# Fitting a nanobody to a bacterial NAD(P)H-binding protein

A surface that is partly oily and partly polar poses two problems at once: its hydrocarbon must be covered, and its polar groups must keep their hydrogen bonds. The site on this bacterial NAD(P)H-binding protein is such a surface, with a helix rich in leucine, isoleucine and valine lying beside exposed loops. The binder is a nanobody of 121 residues.

Target sequence: MWHVVWCHHKSIIKAMKELGVCRLIDWATPSVHYSKDARSLITIVPGILAGIAFPKAKKEIIAIADAIQSGNLDWTIVRFLAPKDTPYTGKVKVGFGDKKMSFNIAREDIAAFMVKQVESSEYMHSMPIIGS

Starting nanobody: DVQLQESGGGSVQAGGSLTLSCTASGLTSSILATGWYRQAPGKERELIATILRDGTTVYKDSVQGRFIITRDNTGDNTKSTVTLQMNRLKPEDTAVYYCNTFNLRDLRETWGQGTRVTVSS

Structure prediction before any mutation:
Amino acid sequence: MWHVVWCHHKSIIKAMKELGVCRLIDWATPSVHYSKDARSLITIVPGILAGIAFPKAKKEIIAIADAIQSGNLDWTIVRFLAPKDTPYTGKVKVGFGDKKMSFNIAREDIAAFMVKQVESSEYMHSMPIIGS
Amino acid sequence: DVQLQESGGGSVQAGGSLTLSCTASGLTSSILATGWYRQAPGKERELIATILRDGTTVYKDSVQGRFIITRDNTGDNTKSTVTLQMNRLKPEDTAVYYCNTFNLRDLRETWGQGTRVTVSS
């Protein structure tokens, strides 16, 4: 499990809560549902397949997402499925099941998008799906 | 790659039935799931029925029990047909119906061009 963290460790999280500010950028797969998701194949199929093939892993990633949401942090959970070793493009599609995209996405494009979220409030308390 | 062709749309009186077909051609073994969406006038497109490669089906509540999605793979891999049997149709089922696939090869959706269904009261 990979976190882009300005407050990731338990003691850091406690200290930042006492100061009243914490930005947490994390990731999940589209098997984690978000209340504003469109009903589409890209928001439904990954969760069904994960429930059949990897029920324990699906349960764990949902529990992690629930814990993040309940922690009262300034969180963003970036959802993606198929990171690739292809070249950086600088062109990430972002949506909630309502955008045409491929789940094949360059690892450097994922990293760049997640780093952008550190200073941005655009997807605060939100779970954008990214692809190419 | 996969190409989709829908058929079976038309007009019917309330309480009637229609069968929609979606024939996929090309690399059909890459299809992980096939879905039927619909878009009523002035409404957003909505996914109403899904069938996965293993035969698992999922329906939106508004069509559960009335619509039946099935798949016929002939075993030769060149064509795959997914059928939506629509029973006890209501005027609110009037929409353009779209077939859609989610593919393993490129992990993206492929869309058909749509087929119109009109249900008269």

Residues are numbered sequentially along each chain, without an antibody numbering scheme. All structures and binding outcomes here are computed, and none has been measured. Each mutant is made from, and compared with, the best design so far, called the reference.

## CDR2 and the surrounding loops

D to Y at position 54, placed in the starting nanobody, shifts predicted binding unfavorably. The aspartate only grazes target I52. The tyrosine has no reliably modelled position, so the contacts offer no explanation.

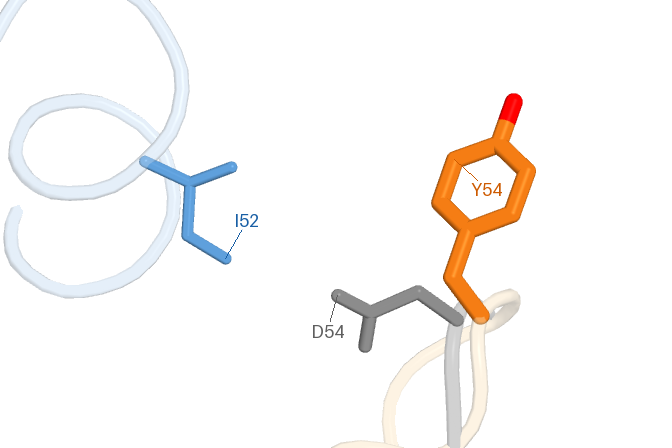
D to Y at position 54 is shown near target I52, with the old side chain gray, the new one orange and target residues blue. Only one of the repeated predictions is pictured each time, with dashes for its possible hydrogen bonds; the discussion ignores those that don't recur across predictions.

With L to M at position 52 and V to E at position 58, predicted affinity rises. The leucine rests against target I48, whereas methionine reaches V45 and L49 as well. Residue 58 only brushes target R39 and I48 in either form. A flexible, nonpolar chain plausibly follows the helix better, although this pair alone cannot assign the credit. Both mutations enter the reference.

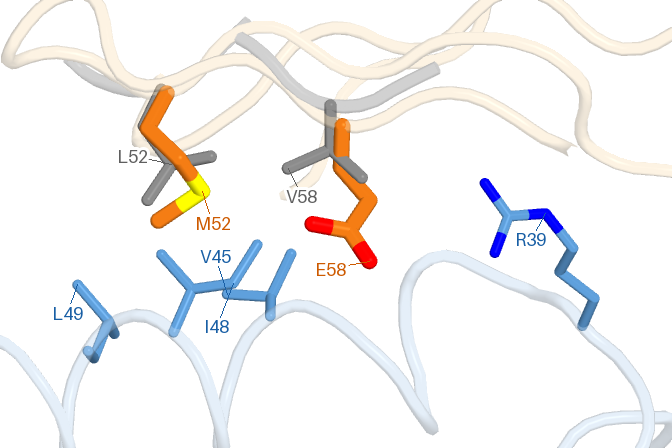
L to M at position 52 and V to E at position 58 appear with target R39, V45, I48 and L49.

L to M at position 32, together with R to Y at position 108, probably impairs binding in the model. Methionine firms up a faint contact with target L49. Tyrosine keeps the arginine's contact with target S102 and removes a positive charge near target K93. Both changes look helpful, so the contacts do not account for the loss.

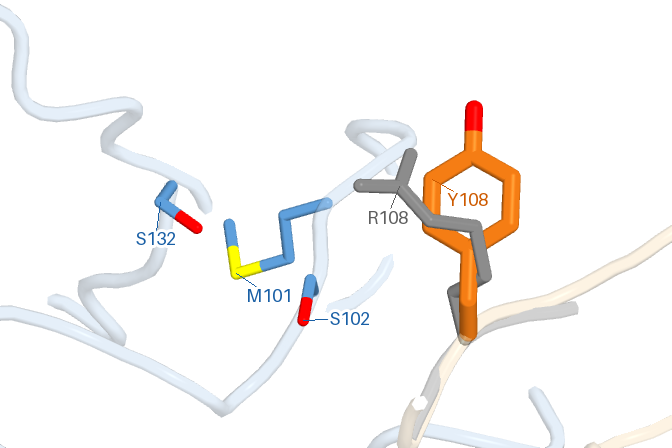
R to Y at position 108 is drawn with target M101, S102 and S132.

For T to V at position 56, predicted binding stays about the same. Threonine skims target I48, and the similarly sized valine skims I48 and I52. Contact this light probably buries too little surface for a methyl in place of a hydroxyl to matter. Threonine stays.

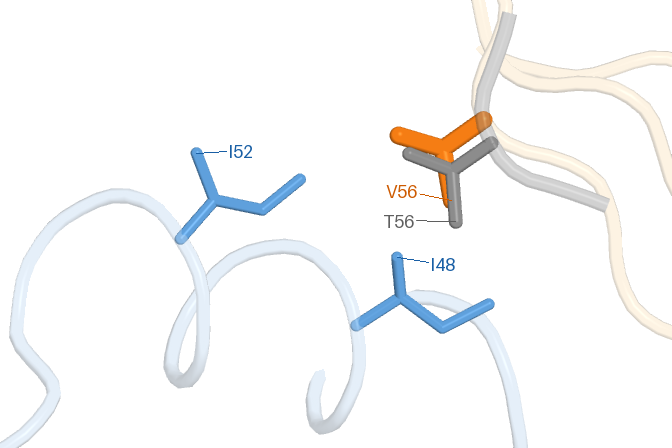
T to V at position 56 is shown beside target I48 and I52.

The mutant with E to I at position 58 is expected to bind about as tightly as the reference. Isoleucine settles against target I48, where glutamate only brushes R39 and I48, and binder R108 gains contact with target M101. Glutamate is retained. This tolerance at position 58 suggests that methionine 52 supplied the earlier gain.

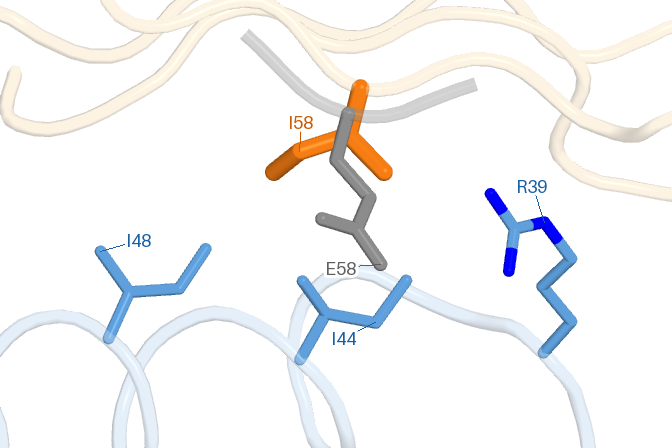
E to I at position 58 appears with target R39, I44 and I48.

The predicted interaction suffers with M to Y at position 52. Tyrosine keeps target I48 but gives up V45 and L49. Binder L47 and T50 also lose target L41, although binder L32 and A33 make new helix contacts. A rigid ring seems less able than methionine to follow this surface.

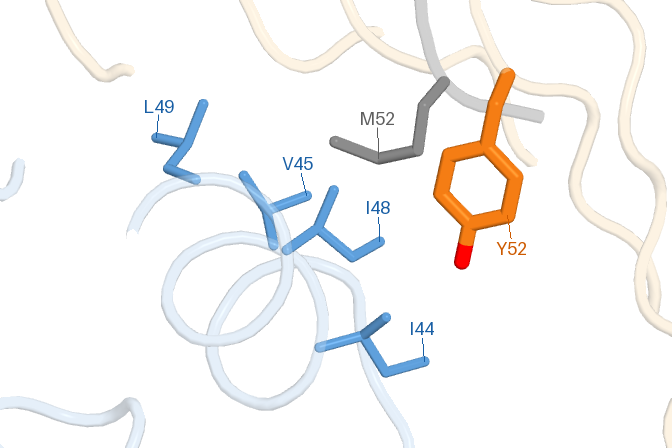
M to Y at position 52 is drawn with target I44, V45, I48 and L49.

## The target loop and the helical patch

L to G at position 107, placed in the reference, shifts predicted binding favorably. Leucine lies against target F103 and shares a backbone hydrogen bond with it, while glycine barely reaches M101 and F103. Binder D106 also loses its bond to target N104.

The gains come elsewhere: binder L47 forms a backbone-to-backbone bond with target R39, binder E58 settles against target I48, and binder R108 moves away from target K93. Glycine permits backbone angles that other residues resist, and may let the whole nanobody seat better. It is carried forward.

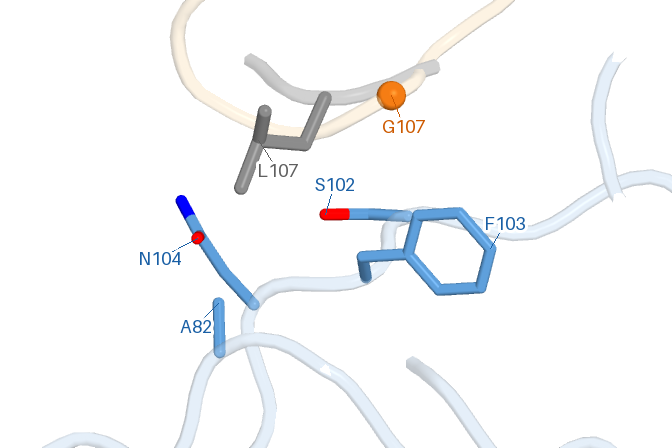
L to G at position 107 is shown with target A82, S102, F103 and N104.

With T to W at position 50, predicted affinity falls sharply. Threonine touches target L41, and tryptophan extends to I44 and I48 too. However, binder L47 loses target I44 and its backbone-to-backbone bond with R39, and binder M52 loses target L49. The large ring probably acts as a wedge, gaining contacts at its neighbors' expense.

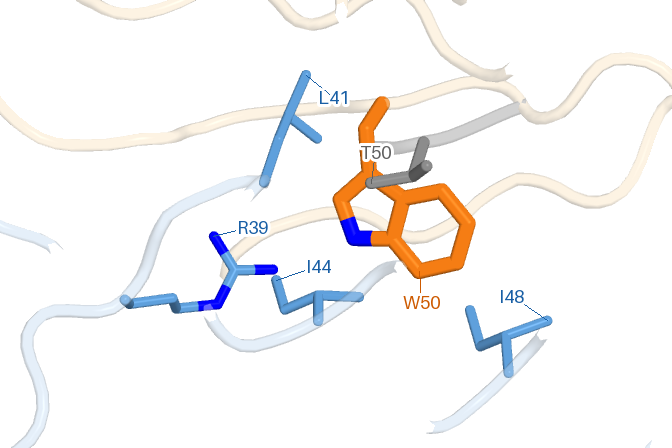
T to W at position 50 appears with target R39, L41, I44 and I48.

R to nonpolar surface is the pairing created by F to R at position 102, and the model indicates a severe impairment. Phenylalanine sits among target L41, V45 and F103, while arginine cannot be placed with confidence. The likely cost is that of taking a charge out of water and into an oily cluster.

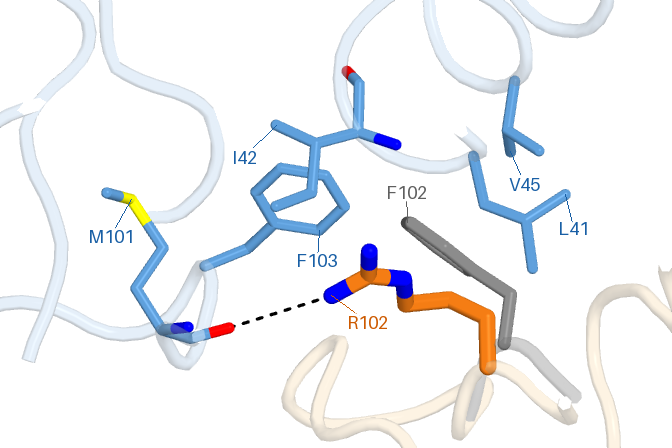
F to R at position 102 is drawn with target L41, I42, V45, M101 and F103.

For L to Y at position 32, predicted binding deteriorates greatly. Leucine now rests against target L49, and tyrosine adds V45. Yet binder L47 and M52 lose the same contacts that they lose with tryptophan 50, which suggests that extra bulk again displaces the nanobody.

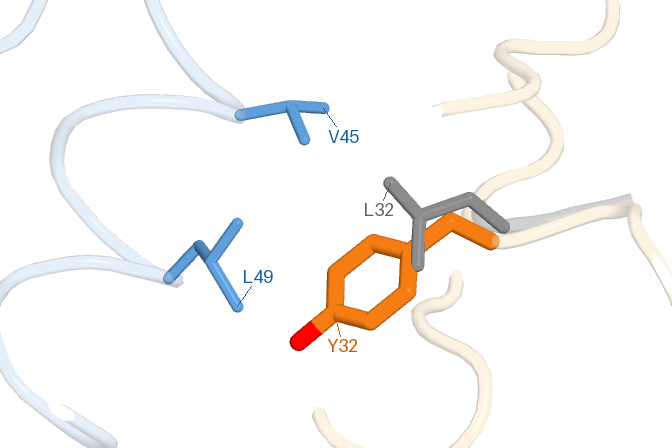
L to Y at position 32 is shown beside target V45 and L49.

The mutant with R to T at position 108 is expected to bind more loosely. Both residues contact target S102, so the contacts leave the difference unexplained. Neither replacement tried for this arginine has produced a better predicted binder.

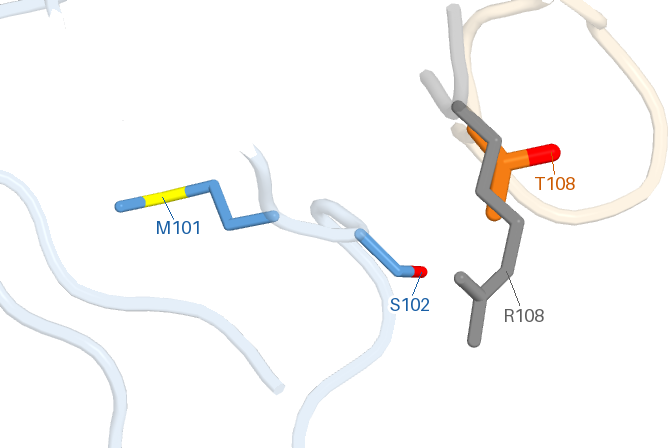
R to T at position 108 appears with target M101 and S102.

With Y to I at position 59 and N to L at position 100, the predicted interaction suffers badly. Residue 59 still grazes target R39, and residue 100 still touches target L41. Binder R105 gains a hydrogen bond to target N104, but binder L47 loses its backbone-to-backbone bond with R39. That lost bond may signal poorer seating, though neither mutation can be blamed individually.

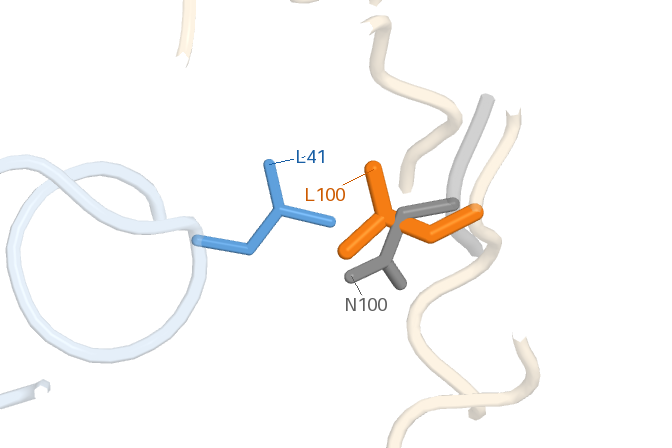
N to L at position 100 is drawn against target L41.

## CDR3 and CDR1

F to L at position 102 shifts predicted binding favorably. Leucine keeps target L41 and V45 but, in this model, lets go of F103. Binder L32 gains target V45 and binder R105 bonds to target N104, although binder R108 again approaches target K93. Taken with the arginine mutant, this suggests that the position needs a nonpolar group, and that a smaller one lets its neighbors draw closer. Leucine joins the reference.

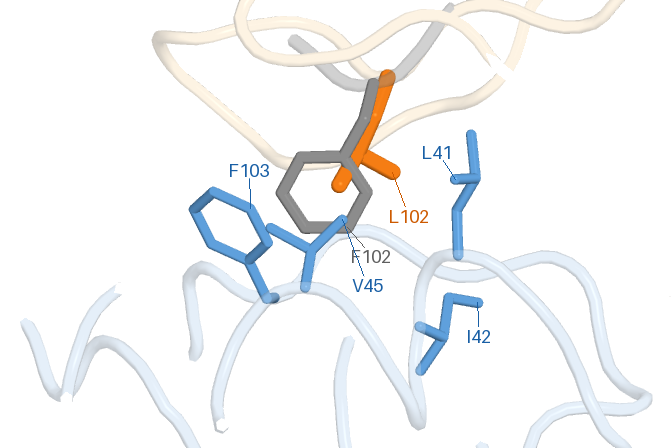
F to L at position 102 is shown with target L41, I42, V45 and F103.

With N to H at position 103 and D to T at position 106, predicted affinity rises. Histidine, like asparagine, only brushes target F103. Aspartate 106 hydrogen-bonds through the backbone to target S102 and F103, whereas threonine bonds to S102 and N104.

Binder G107 takes over the backbone pairing with target F103, and binder L32 reaches that residue's ring, while binder E109 loses target I42. CDR3 may align better with the target loop, but the two mutations are not tested separately. Both are kept.

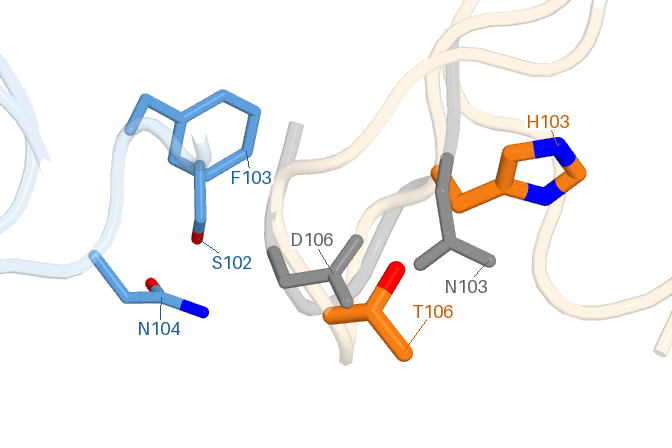
D to T at position 106 and N to H at position 103 appear with target S102, F103 and N104.

L to D at position 32, combined with G to S at position 107, is predicted to impair binding greatly. Leucine touches target V45, L49 and F103, but aspartate makes no lasting contact. Serine touches target S102 and bonds to the backbone of F103, replacing glycine's backbone pairing.

Binder L104 gains target F103 as binder L102, which touches it in the reference, loses it, and binder T106 loses its bond to target N104. Trading a hydrophobic contact for a charge is a plausible cause, but serine may contribute.

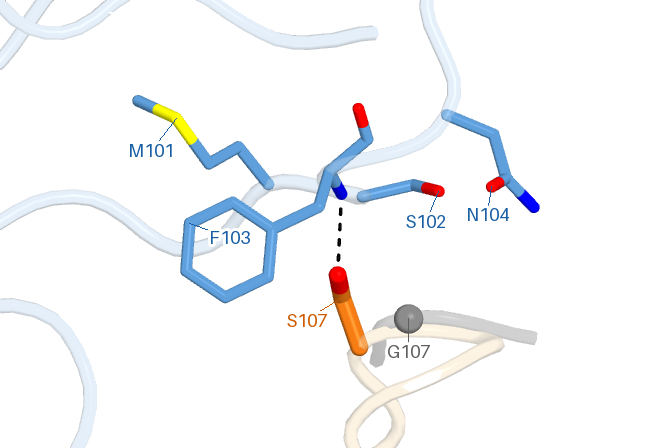
G to S at position 107 is drawn with target M101, S102, F103 and N104.

For L to Y at position 32 with T to Y at position 106, predicted binding deteriorates greatly. Tyrosine 32 keeps only target L49, losing V45 and F103. Tyrosine 106 keeps the bond to target N104, while the bond to S102 passes to binder G107. Binder T56 also loses target I48. Tyrosine 32 is already costly alone in an earlier reference, so tyrosine 106 cannot be judged from this pair.

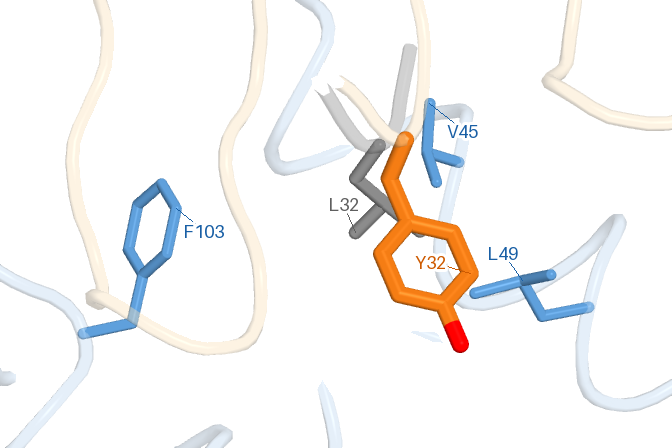
L to Y at position 32 is shown with target V45, L49 and F103.

## The assembled interface

The best design carries M52, E58, L102, H103, T106 and G107. It is predicted to bind far better than the starting nanobody, and its interface is modelled with confidence.

Final nanobody: DVQLQESGGGSVQAGGSLTLSCTASGLTSSILATGWYRQAPGKERELIATIMRDGTTEYKDSVQGRFIITRDNTGDNTKSTVTLQMNRLKPEDTAVYYCNTLHLRTGRETWGQGTRVTVSS

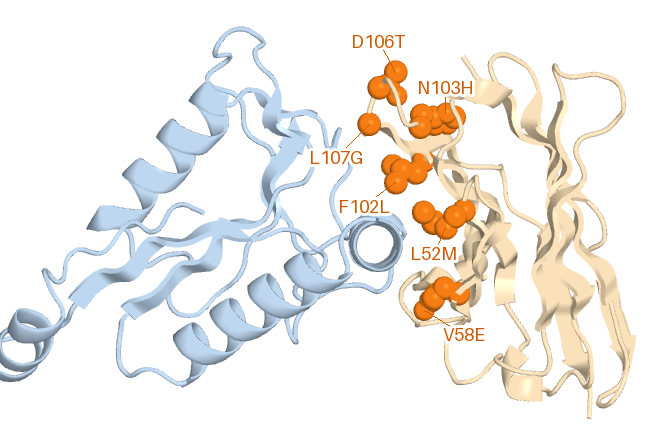
The final complex has the target in pale blue and the binder in pale orange, with side chains that differ from the start as orange spheres.

## What the target asks of a binder

The predictions favor nonpolar side chains of moderate size against the target helix and F103. Binder L102 meets target L41, I42, V45 and F103, binder L32 meets V45, L49 and F103, and binder M52 spans V45, I48 and L49. The compact T50, along with N100 and the framework residues Y37 and L47, covers target L41.

At the borders, the models favor backbone hydrogen bonds, from binder L47 to target R39 and from binder residues 105 to 107 to target S102, F103 and N104. Glycine is preferred at 107, threonine at 106 in company with H103, and arginine at 108 despite the nearby target K93. Positions 56 and 58 appear more forgiving, even though E58 forms a salt bridge with target R39 in the final model.

The predictions argue against large rings at binder positions 32, 50, 52 and 54, and against charge at 102 and probably 32. On this surface, a side chain that adds contacts of its own can still weaken predicted binding if it displaces those of its neighbors.